# Mutating a minibinder against a bacterial thioesterase

The surface covered by this minibinder was the exposed edge of a β-sheet on a bacterial thioesterase, together with a neighboring helix. A sheet edge offers backbone hydrogen bonds to an incoming strand, while nearby side chains provide surfaces for packing.

Target sequence: MTKPTTLPDIADYPARVTVPLRYNDTDRQGHVNNAVFVTLLETGRVRLLYSGDKGLSPPGTQFVIANLNLDYVAELDWRYPTEVGSGIAKIGTSSIQFSQMIVQEGKVAGRAETVIVLMDDKTRKATPIPDETRALLRQFALPGMVE

Starting binder, 63 residues: GVEIIIYIEDGYLVIEIRADDDDGDDGSLTIRISREVDKDFNFEDFLKSFVSIALYALRSRLV

Folding the sequences together gives this model.
């Protein structure tokens, strides 16, 4: 597995969210806990997948993570807000591949590729993404998105 | 089952976790986390935070 591929500038991501940090996010040395990076990335995906009136998961289904590839690039400082950029690089039969970036004060702190799968609640197995959901996901496509 | 692989490659510490459901159904999870090993790197602190991430991911449904 190689380092995640991301766009060079967070401004090029179709979904962006600003997320404040808390002093409680720091460890004893004053560094933001590395687990917080994972939570920030999740916030970016959730705001994309579940924002709006309907959310994107059909009734009786839910989105679940299947893969996280995260490169820690720089430390975060709790005193400044973070910005999380998210875009879709691929839509498979049952899966969505995201490219994501965490930025603080103009500096890249983290880069990630994440695979999310649509799962049927009853069978607990991957289920195909319906055309209606797929059409909505395309609004967040990165340049060169593959289907 | 759960497999954890830790290695250094090209100046980066890499931790990979692969977890499958016990019943063999879909629901496998793979996590890869990497960090450059530089003069300010603290191996113990990184491993402790990674354990928290791994436990969180294995017990919770991340989206």
């Amino acid at each position: 597995m190689t380092k995640p591929t991301t766009l060079p500038d967070i401004a090029d991501y179709p979904a962006r969210v600003t997320v404040p940090l808390r002093y409680n996010d720091t460890d004893r040395q004053g560094h933001v806990n590395n687990a917080v990076f994972v939570t920030l990335l999740e916030t970016g995906r959730v705001r994309l997948l579940y924002s709006g009136d309907k959310g994107l998961s059909p009734p009786g289904t839910q989105f679940v993570i299947a893969n996280l590839n995260l490169d820690y690039v720089a430390e975060l400082d709790w005193r400044y807000p973070t910005e999380v950029g998210s875009g879709i690089a691929k839509i498979g039969t049952s899966s969505i591949q995201f490219s994501q970036m965490i930025v603080q004060e103009g500096k890249v702190a983290g880069r990630a590729e994440t695979v999310i799968v649509l799962m049927d609640d009853k069978t607990r197995k991957a289920t195909p993404i319906p055309d209606e959901t797929r059409a909505l996901l395309r609004q967040f496509a990165l340049p060169g998105m593959v289907e | 089952g759960v497999e954890i692989i830790i290695y250094i490659e090209d100046g980066y510490l890499v931790i990979e976790i692969r977890a499958d459901d016990d019943d063999g159904d879909d629901g496998s999870l793979t996590i890869r986390i990497s960090r450059e090993v530089d003069k300010d790197f603290n191996f113990e602190d990184f491993l402790k935070s990674f354990v928290s991430i791994a436990l969180y991911a294995l017990r919770s449904r991340l989206v």

All structures and binding outcomes here were computed, and none was measured.

Initially, binder T30, R32 and S34 in the third strand paired with target A66, L68, L70 and Y72. The binder's helix rested I53 against target N34, A35 and V38, and its tail reached target I65. The best design at each stage served as the parent sequence.

## Design 1: I33Q and L62I

Given I33Q and L62I, the binder was predicted to bind worse. Strand residue I33 had touched target L70, while tail residue L62 had met target E42 and I65. The mutant could not be placed reliably, leaving the cause unresolved, and both mutations were dropped.

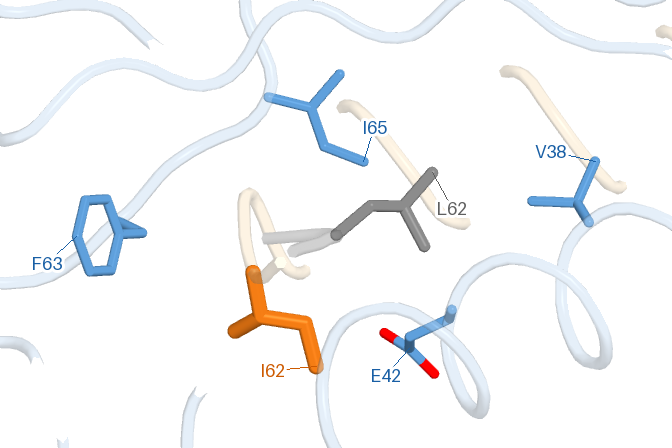
L62I near target V38, E42, F63 and I65, with the old side chain gray, the new one orange and target residues blue. Here and below, any dashes link polar atoms that lie close in one sampled model; some don't hold up in repeat predictions, and the text doesn't count them.

## Design 2: R32E, R61M and L62F

For R32E, R61M and L62F, predicted binding was down. Binder R32 had hydrogen-bonded to target N69, and R61 and L62 had lain against target V64 and I65. No dependable pose emerged, though glutamate may have been unwelcome near target D71.

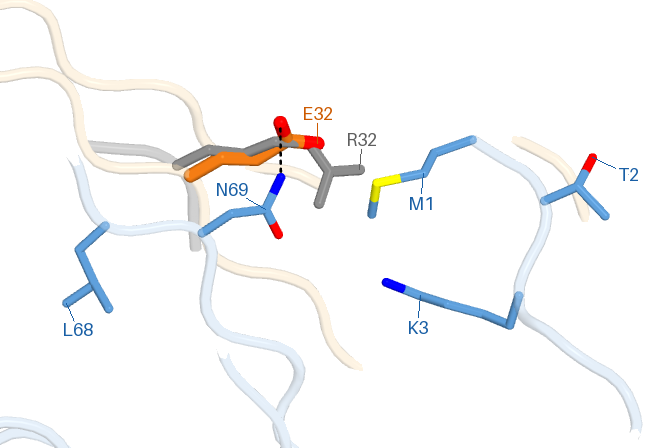
R32E with target M1, K3, L68 and N69.

## Design 3: E16L, T30I and R32D

Set against the parent sequence, the E16L, T30I and R32D design was far inferior in computed binding. Binder E16 had made no stable contact, but T30 and R32 had paired with the target's edge. Aspartate forms strands poorly and may have disturbed that pairing, although the mutant's placement was uncertain.

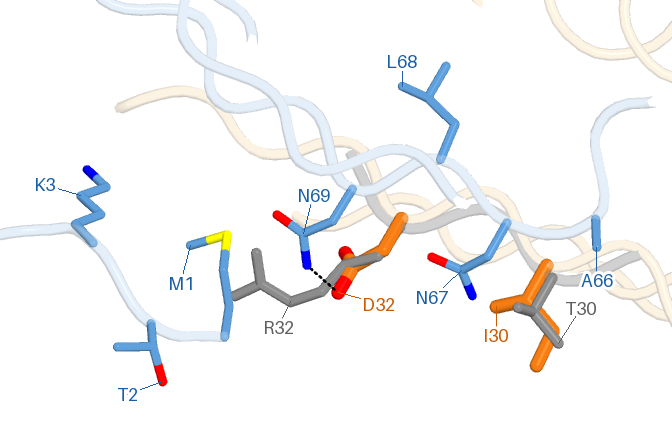
R32D and T30I with target A66, N67, L68 and N69.

## Design 4: D25K

Taken alone, D25K appeared neutral for predicted binding. Neither side chain at this binder loop position held a lasting target contact, which probably explained the indifference. The starting binder remained the parent sequence.

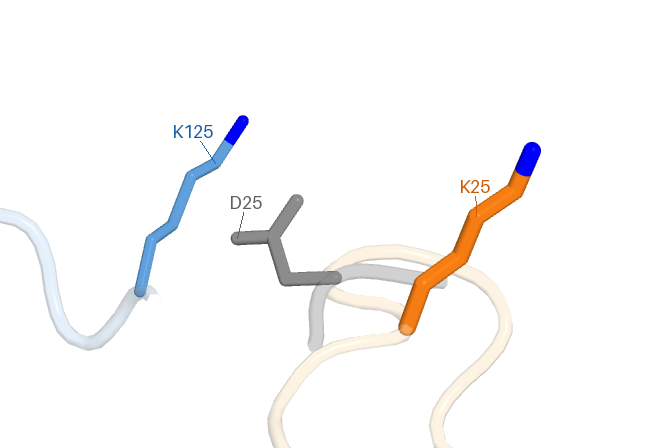
D25K with target K125.

## Design 5: Y12R, I33T and L62P

With Y12R, I33T and L62P, the binder was expected to bind better. In its second strand, R12 formed a hydrogen bond to the target Y72 backbone that tyrosine had lacked. T33 still touched target L70, and P62 kept the backbone bond to target I65. Binder Y56 also gained contacts with target E42 and R45. All three mutations were carried forward, with no way to divide the credit.

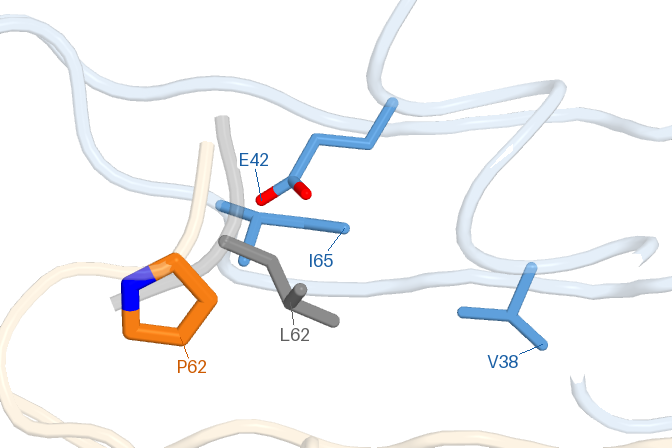
L62P with target V38, E42 and I65.

## Design 6: L29W and R32P

The prediction for L29W and R32P put binding sharply down. Binder L29 had nestled against target I65 and A66, and R32 had paired with target L68 and L70. No reliable complex was obtained, but proline lacks an amide hydrogen and plausibly broke the pairing.

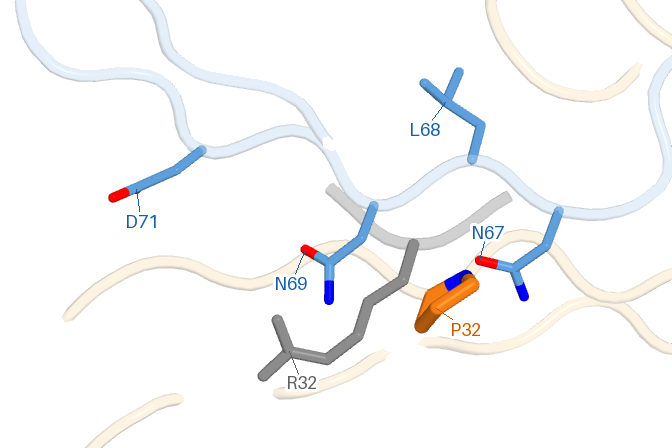
R32P with target N67, L68, N69 and D71.

## Design 7: D26Y, S28D and V37I

Beside the parent sequence, the D26Y, S28D and V37I design was indistinguishable in modelled binding. Among these loop residues, Y26 leaned on target V64 and R124, where aspartate had only grazed the surface. D28 brushed target A66, and I37 stayed clear. The added packing brought no evident benefit, and nothing was kept.

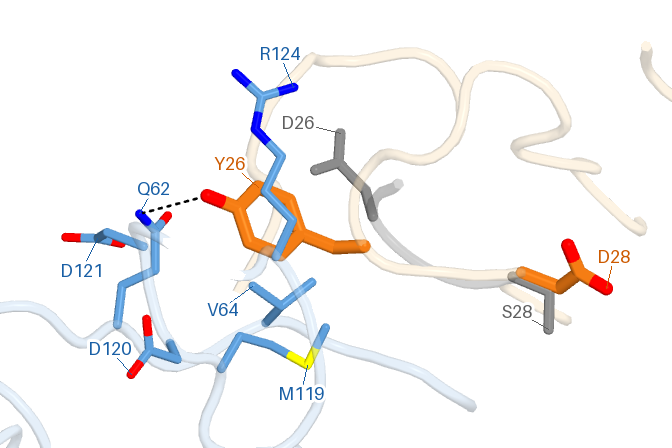
D26Y and S28D with target V64, M119 and R124.

## Design 8: A57L

On its own, A57L appeared to favor predicted binding. Alanine in the binder's helix had made no consistent contact, whereas leucine reached target I65 and L68. The longer side chain probably buried more of this hydrophobic patch. A57L joined the parent sequence.

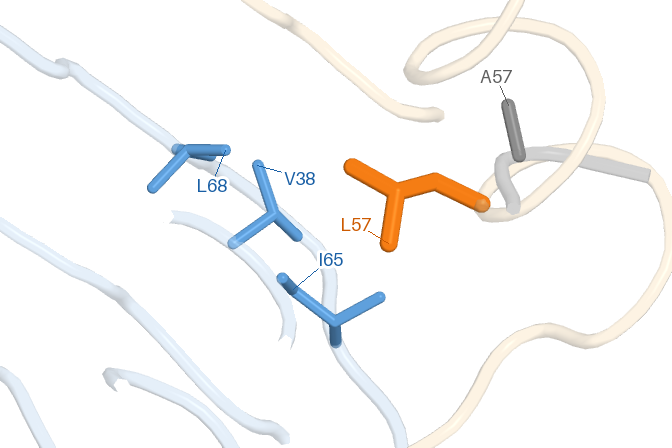
A57L with target V38, I65 and L68.

## Design 9: D26E, S49N and L57A

Given D26E, S49N and L57A, the binder was predicted to bind far worse. Reverting to alanine removed the packing against target I65 and L68, and E26 lost aspartate's hydrogen bond to the target A126 backbone. Helix residue N49 gained a bond to the target N34 backbone, apparently too little compensation. Judging from design 8, losing leucine likely contributed.

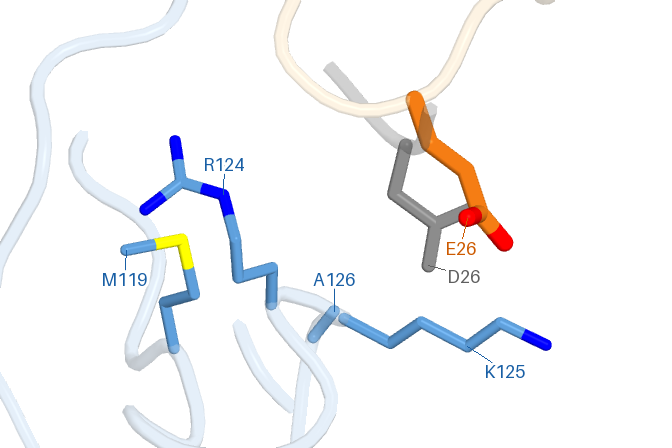
D26E with target M119, R124, K125 and A126.

## Design 10: T30H, S34Y and E36I

For T30H, S34Y and E36I, computed binding was steeply down. Binder T30 and S34 had paired with the target strand, S34 also bonding to target D71, while E36 had no regular partner. Bulky rings may have crowded the pairing, but there was no trustworthy pose to confirm it.

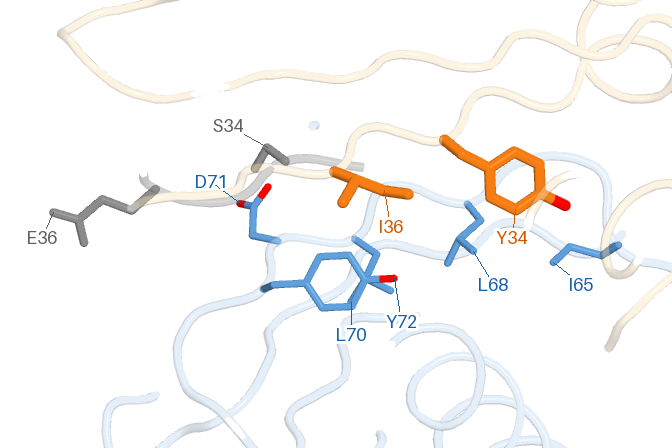
S34Y and E36I laid onto the earlier design's pose, with target L70, D71 and Y72.

## Design 11: R12L, L29F and I53L

Compared with the parent sequence, the R12L, L29F and I53L design was inferior in predicted binding. L12 traded the hydrogen bond to target Y72 for contact with target K3. F29 and L53 kept their partners, yet binder L57 lost target I65, suggesting a poorer hydrophobic fit.

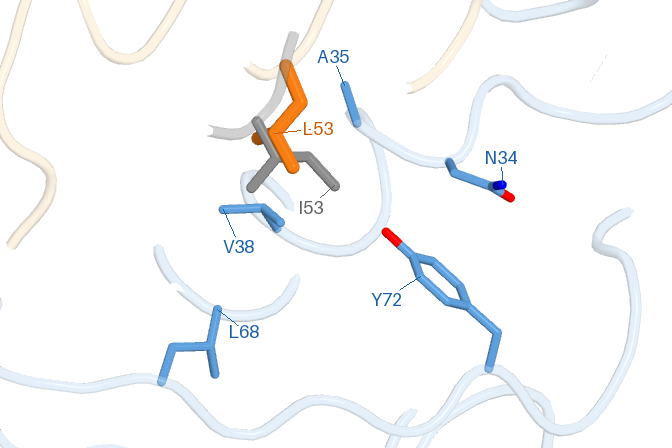
I53L with target N34, A35 and V38.

## Design 12: D26K, S28D and P62K

Taken together, D26K, S28D and P62K appeared to favor modelled binding. K26 gave up the bond to target A126, D28 still skimmed target A66, and K62 touched target E42 and I65 more lightly than proline had. These contacts did not explain the gain, though a new salt bridge from binder D25 to target R124 may have helped. All three were kept.

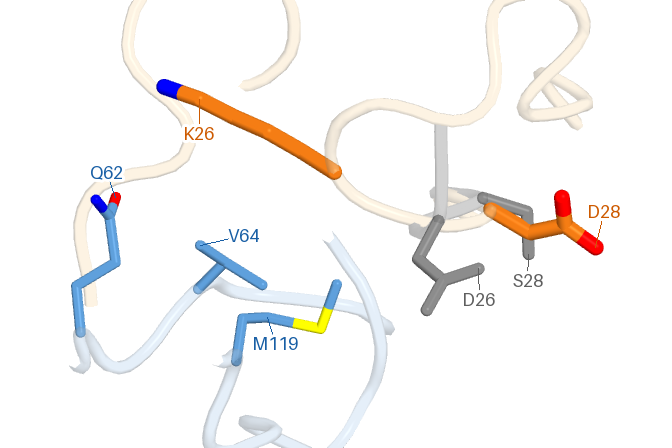
D26K and S28D with target Q62, V64 and M119, the old binder laid onto the new pose.

## Design 13: R35K and F46Y

With R35K and F46Y, the binder was expected to bind better. Both positions, in strand and helix respectively, stayed against target Y72. K35 added a hydrogen bond to target N34 and a salt bridge to target E75, perhaps because lysine placed its charge more suitably. Neither mutation was tested alone, and both entered the parent sequence.

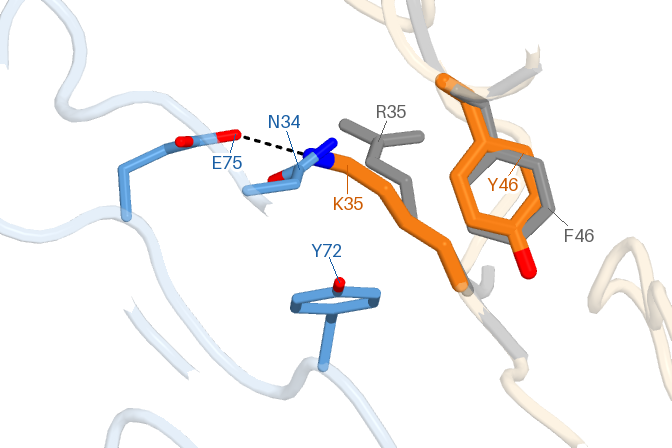
R35K and F46Y with target N34, Y72 and E75.

## Design 14: L29F, T30E and R61W

The prediction for L29F, T30E and R61W put binding far down. F29 and E30 retained their strand partners. W61 lay on target V64 and M119 but lost arginine's hydrogen bonds to the target I65 backbone, although binder K62 gained one. Binder I31 also left target L68, so the larger rings may have shifted the fit.

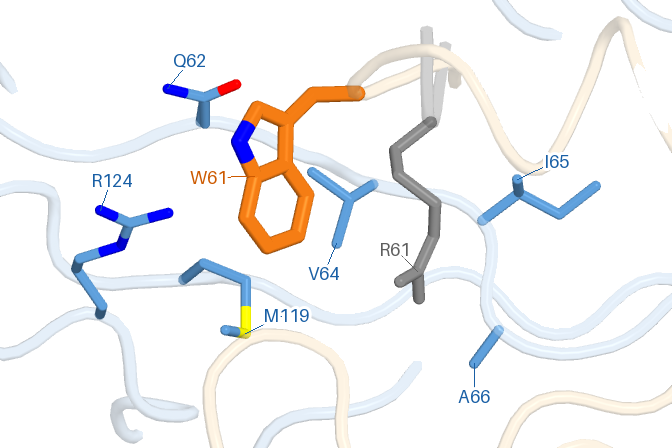
R61W with target V64, I65 and M119.

## Design 15: D25R, K26Y and N42D

Against the parent sequence, the D25R, K26Y and N42D design was comparable in computed binding. R25 replaced the salt bridge to target R124 with a backbone hydrogen bond, while Y26 kept lysine's packing without its positive charge near that arginine. These effects may have cancelled. Binder loop position 42 still only grazed target Q29, and nothing was retained.

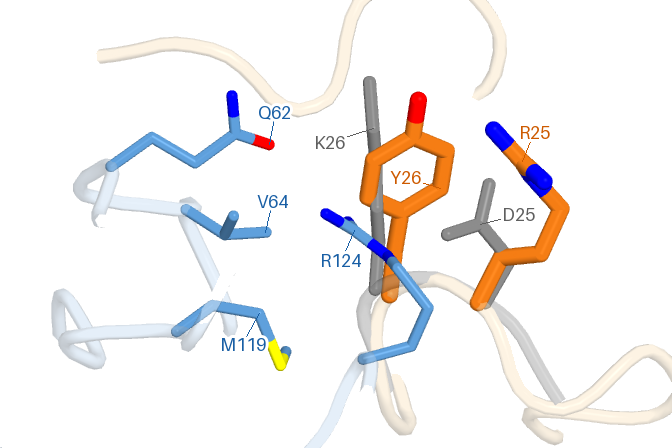
K26Y and D25R with target V64, M119 and R124.

## Design 16: D28S, T33D and V63I

As a set, D28S, T33D and V63I appeared strongly to disfavor predicted binding. S28 remained peripheral. D33 hydrogen-bonded to target Y72 but lost target L70, a poor neighbor for a charge. Terminal I63 kept target I116 but lost valine's contacts with target R45, L49, F63 and V64. Either loss could have mattered.

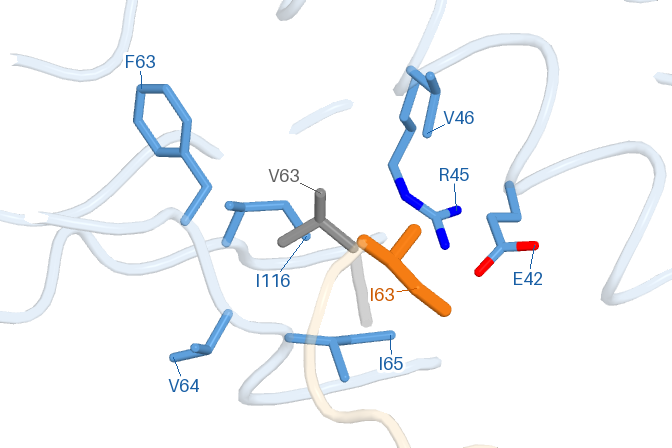
V63I with target R45, F63, V64 and I116.

## Design 17: V37I and S52E

Given V37I and S52E, the binder was predicted to bind no differently. Position 37 stayed out of steady contact, and helix residue E52 newly touched target A35, apparently to little effect. Neither was kept.

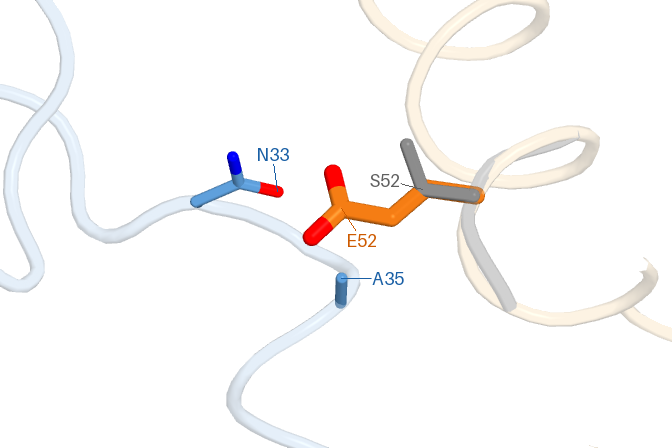
S52E with target N33 and A35.

## Design 18: S52E and K62P

For S52E and K62P, modelled binding was flat. E52 again met target A35. P62 regained its backbone bond to target I65, but binder R61 lost its own and V63 shed some packing, suggesting an even trade. The parent sequence stood.

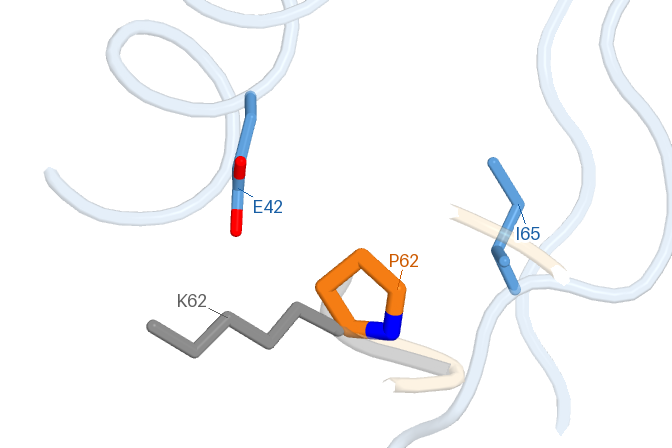
K62P with target E42 and I65.

## What this target wanted from a binder

Design 13 was the best overall, with predicted binding far better than at the start. It carried Y12R, D26K, S28D, I33T, R35K, F46Y, A57L and L62K.

Final sequence: GVEIIIYIEDGRLVIEIRADDDDGDKGDLTIRTSKEVDKDFNFEDYLKSFVSIALYLLRSRKV

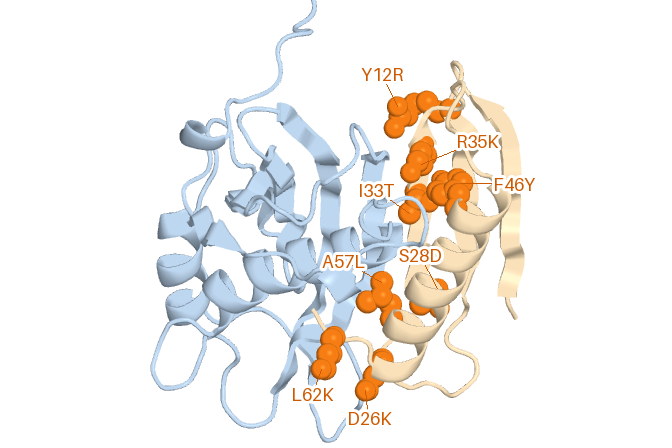
The final complex, with the target pale blue, the binder pale orange and side chains differing from the start as orange spheres.

The predictions favored an intact binder strand, with T30, R32 and S34 paired along target A66 to Y72. Beside it, they favored aliphatic side chains: binder L29 and L57 on target I65, I53 on target A35 and V38, and V63 near target L49 and I116. Leucine at 57 was the only improvement isolated by a single mutation.

Around that core, the favored binder used basic R12 to reach the target Y72 backbone, aromatic Y46 to rest on the same residue, and R61 to bond to target I65. Binder D25, R32 and K35 complemented the charges of target R124, D71 and E75. Binder positions 25, 26, 28, 37 and 52 tolerated some variation, and 62 accepted proline or lysine.

The predictions disfavored designs with acid or proline at binder position 32, aromatics at 29, 34 or 61, glutamine or aspartate at 33, or replacements of T30 or V63. These all came in combination with other mutations, so each remained a caution and not an isolated cause.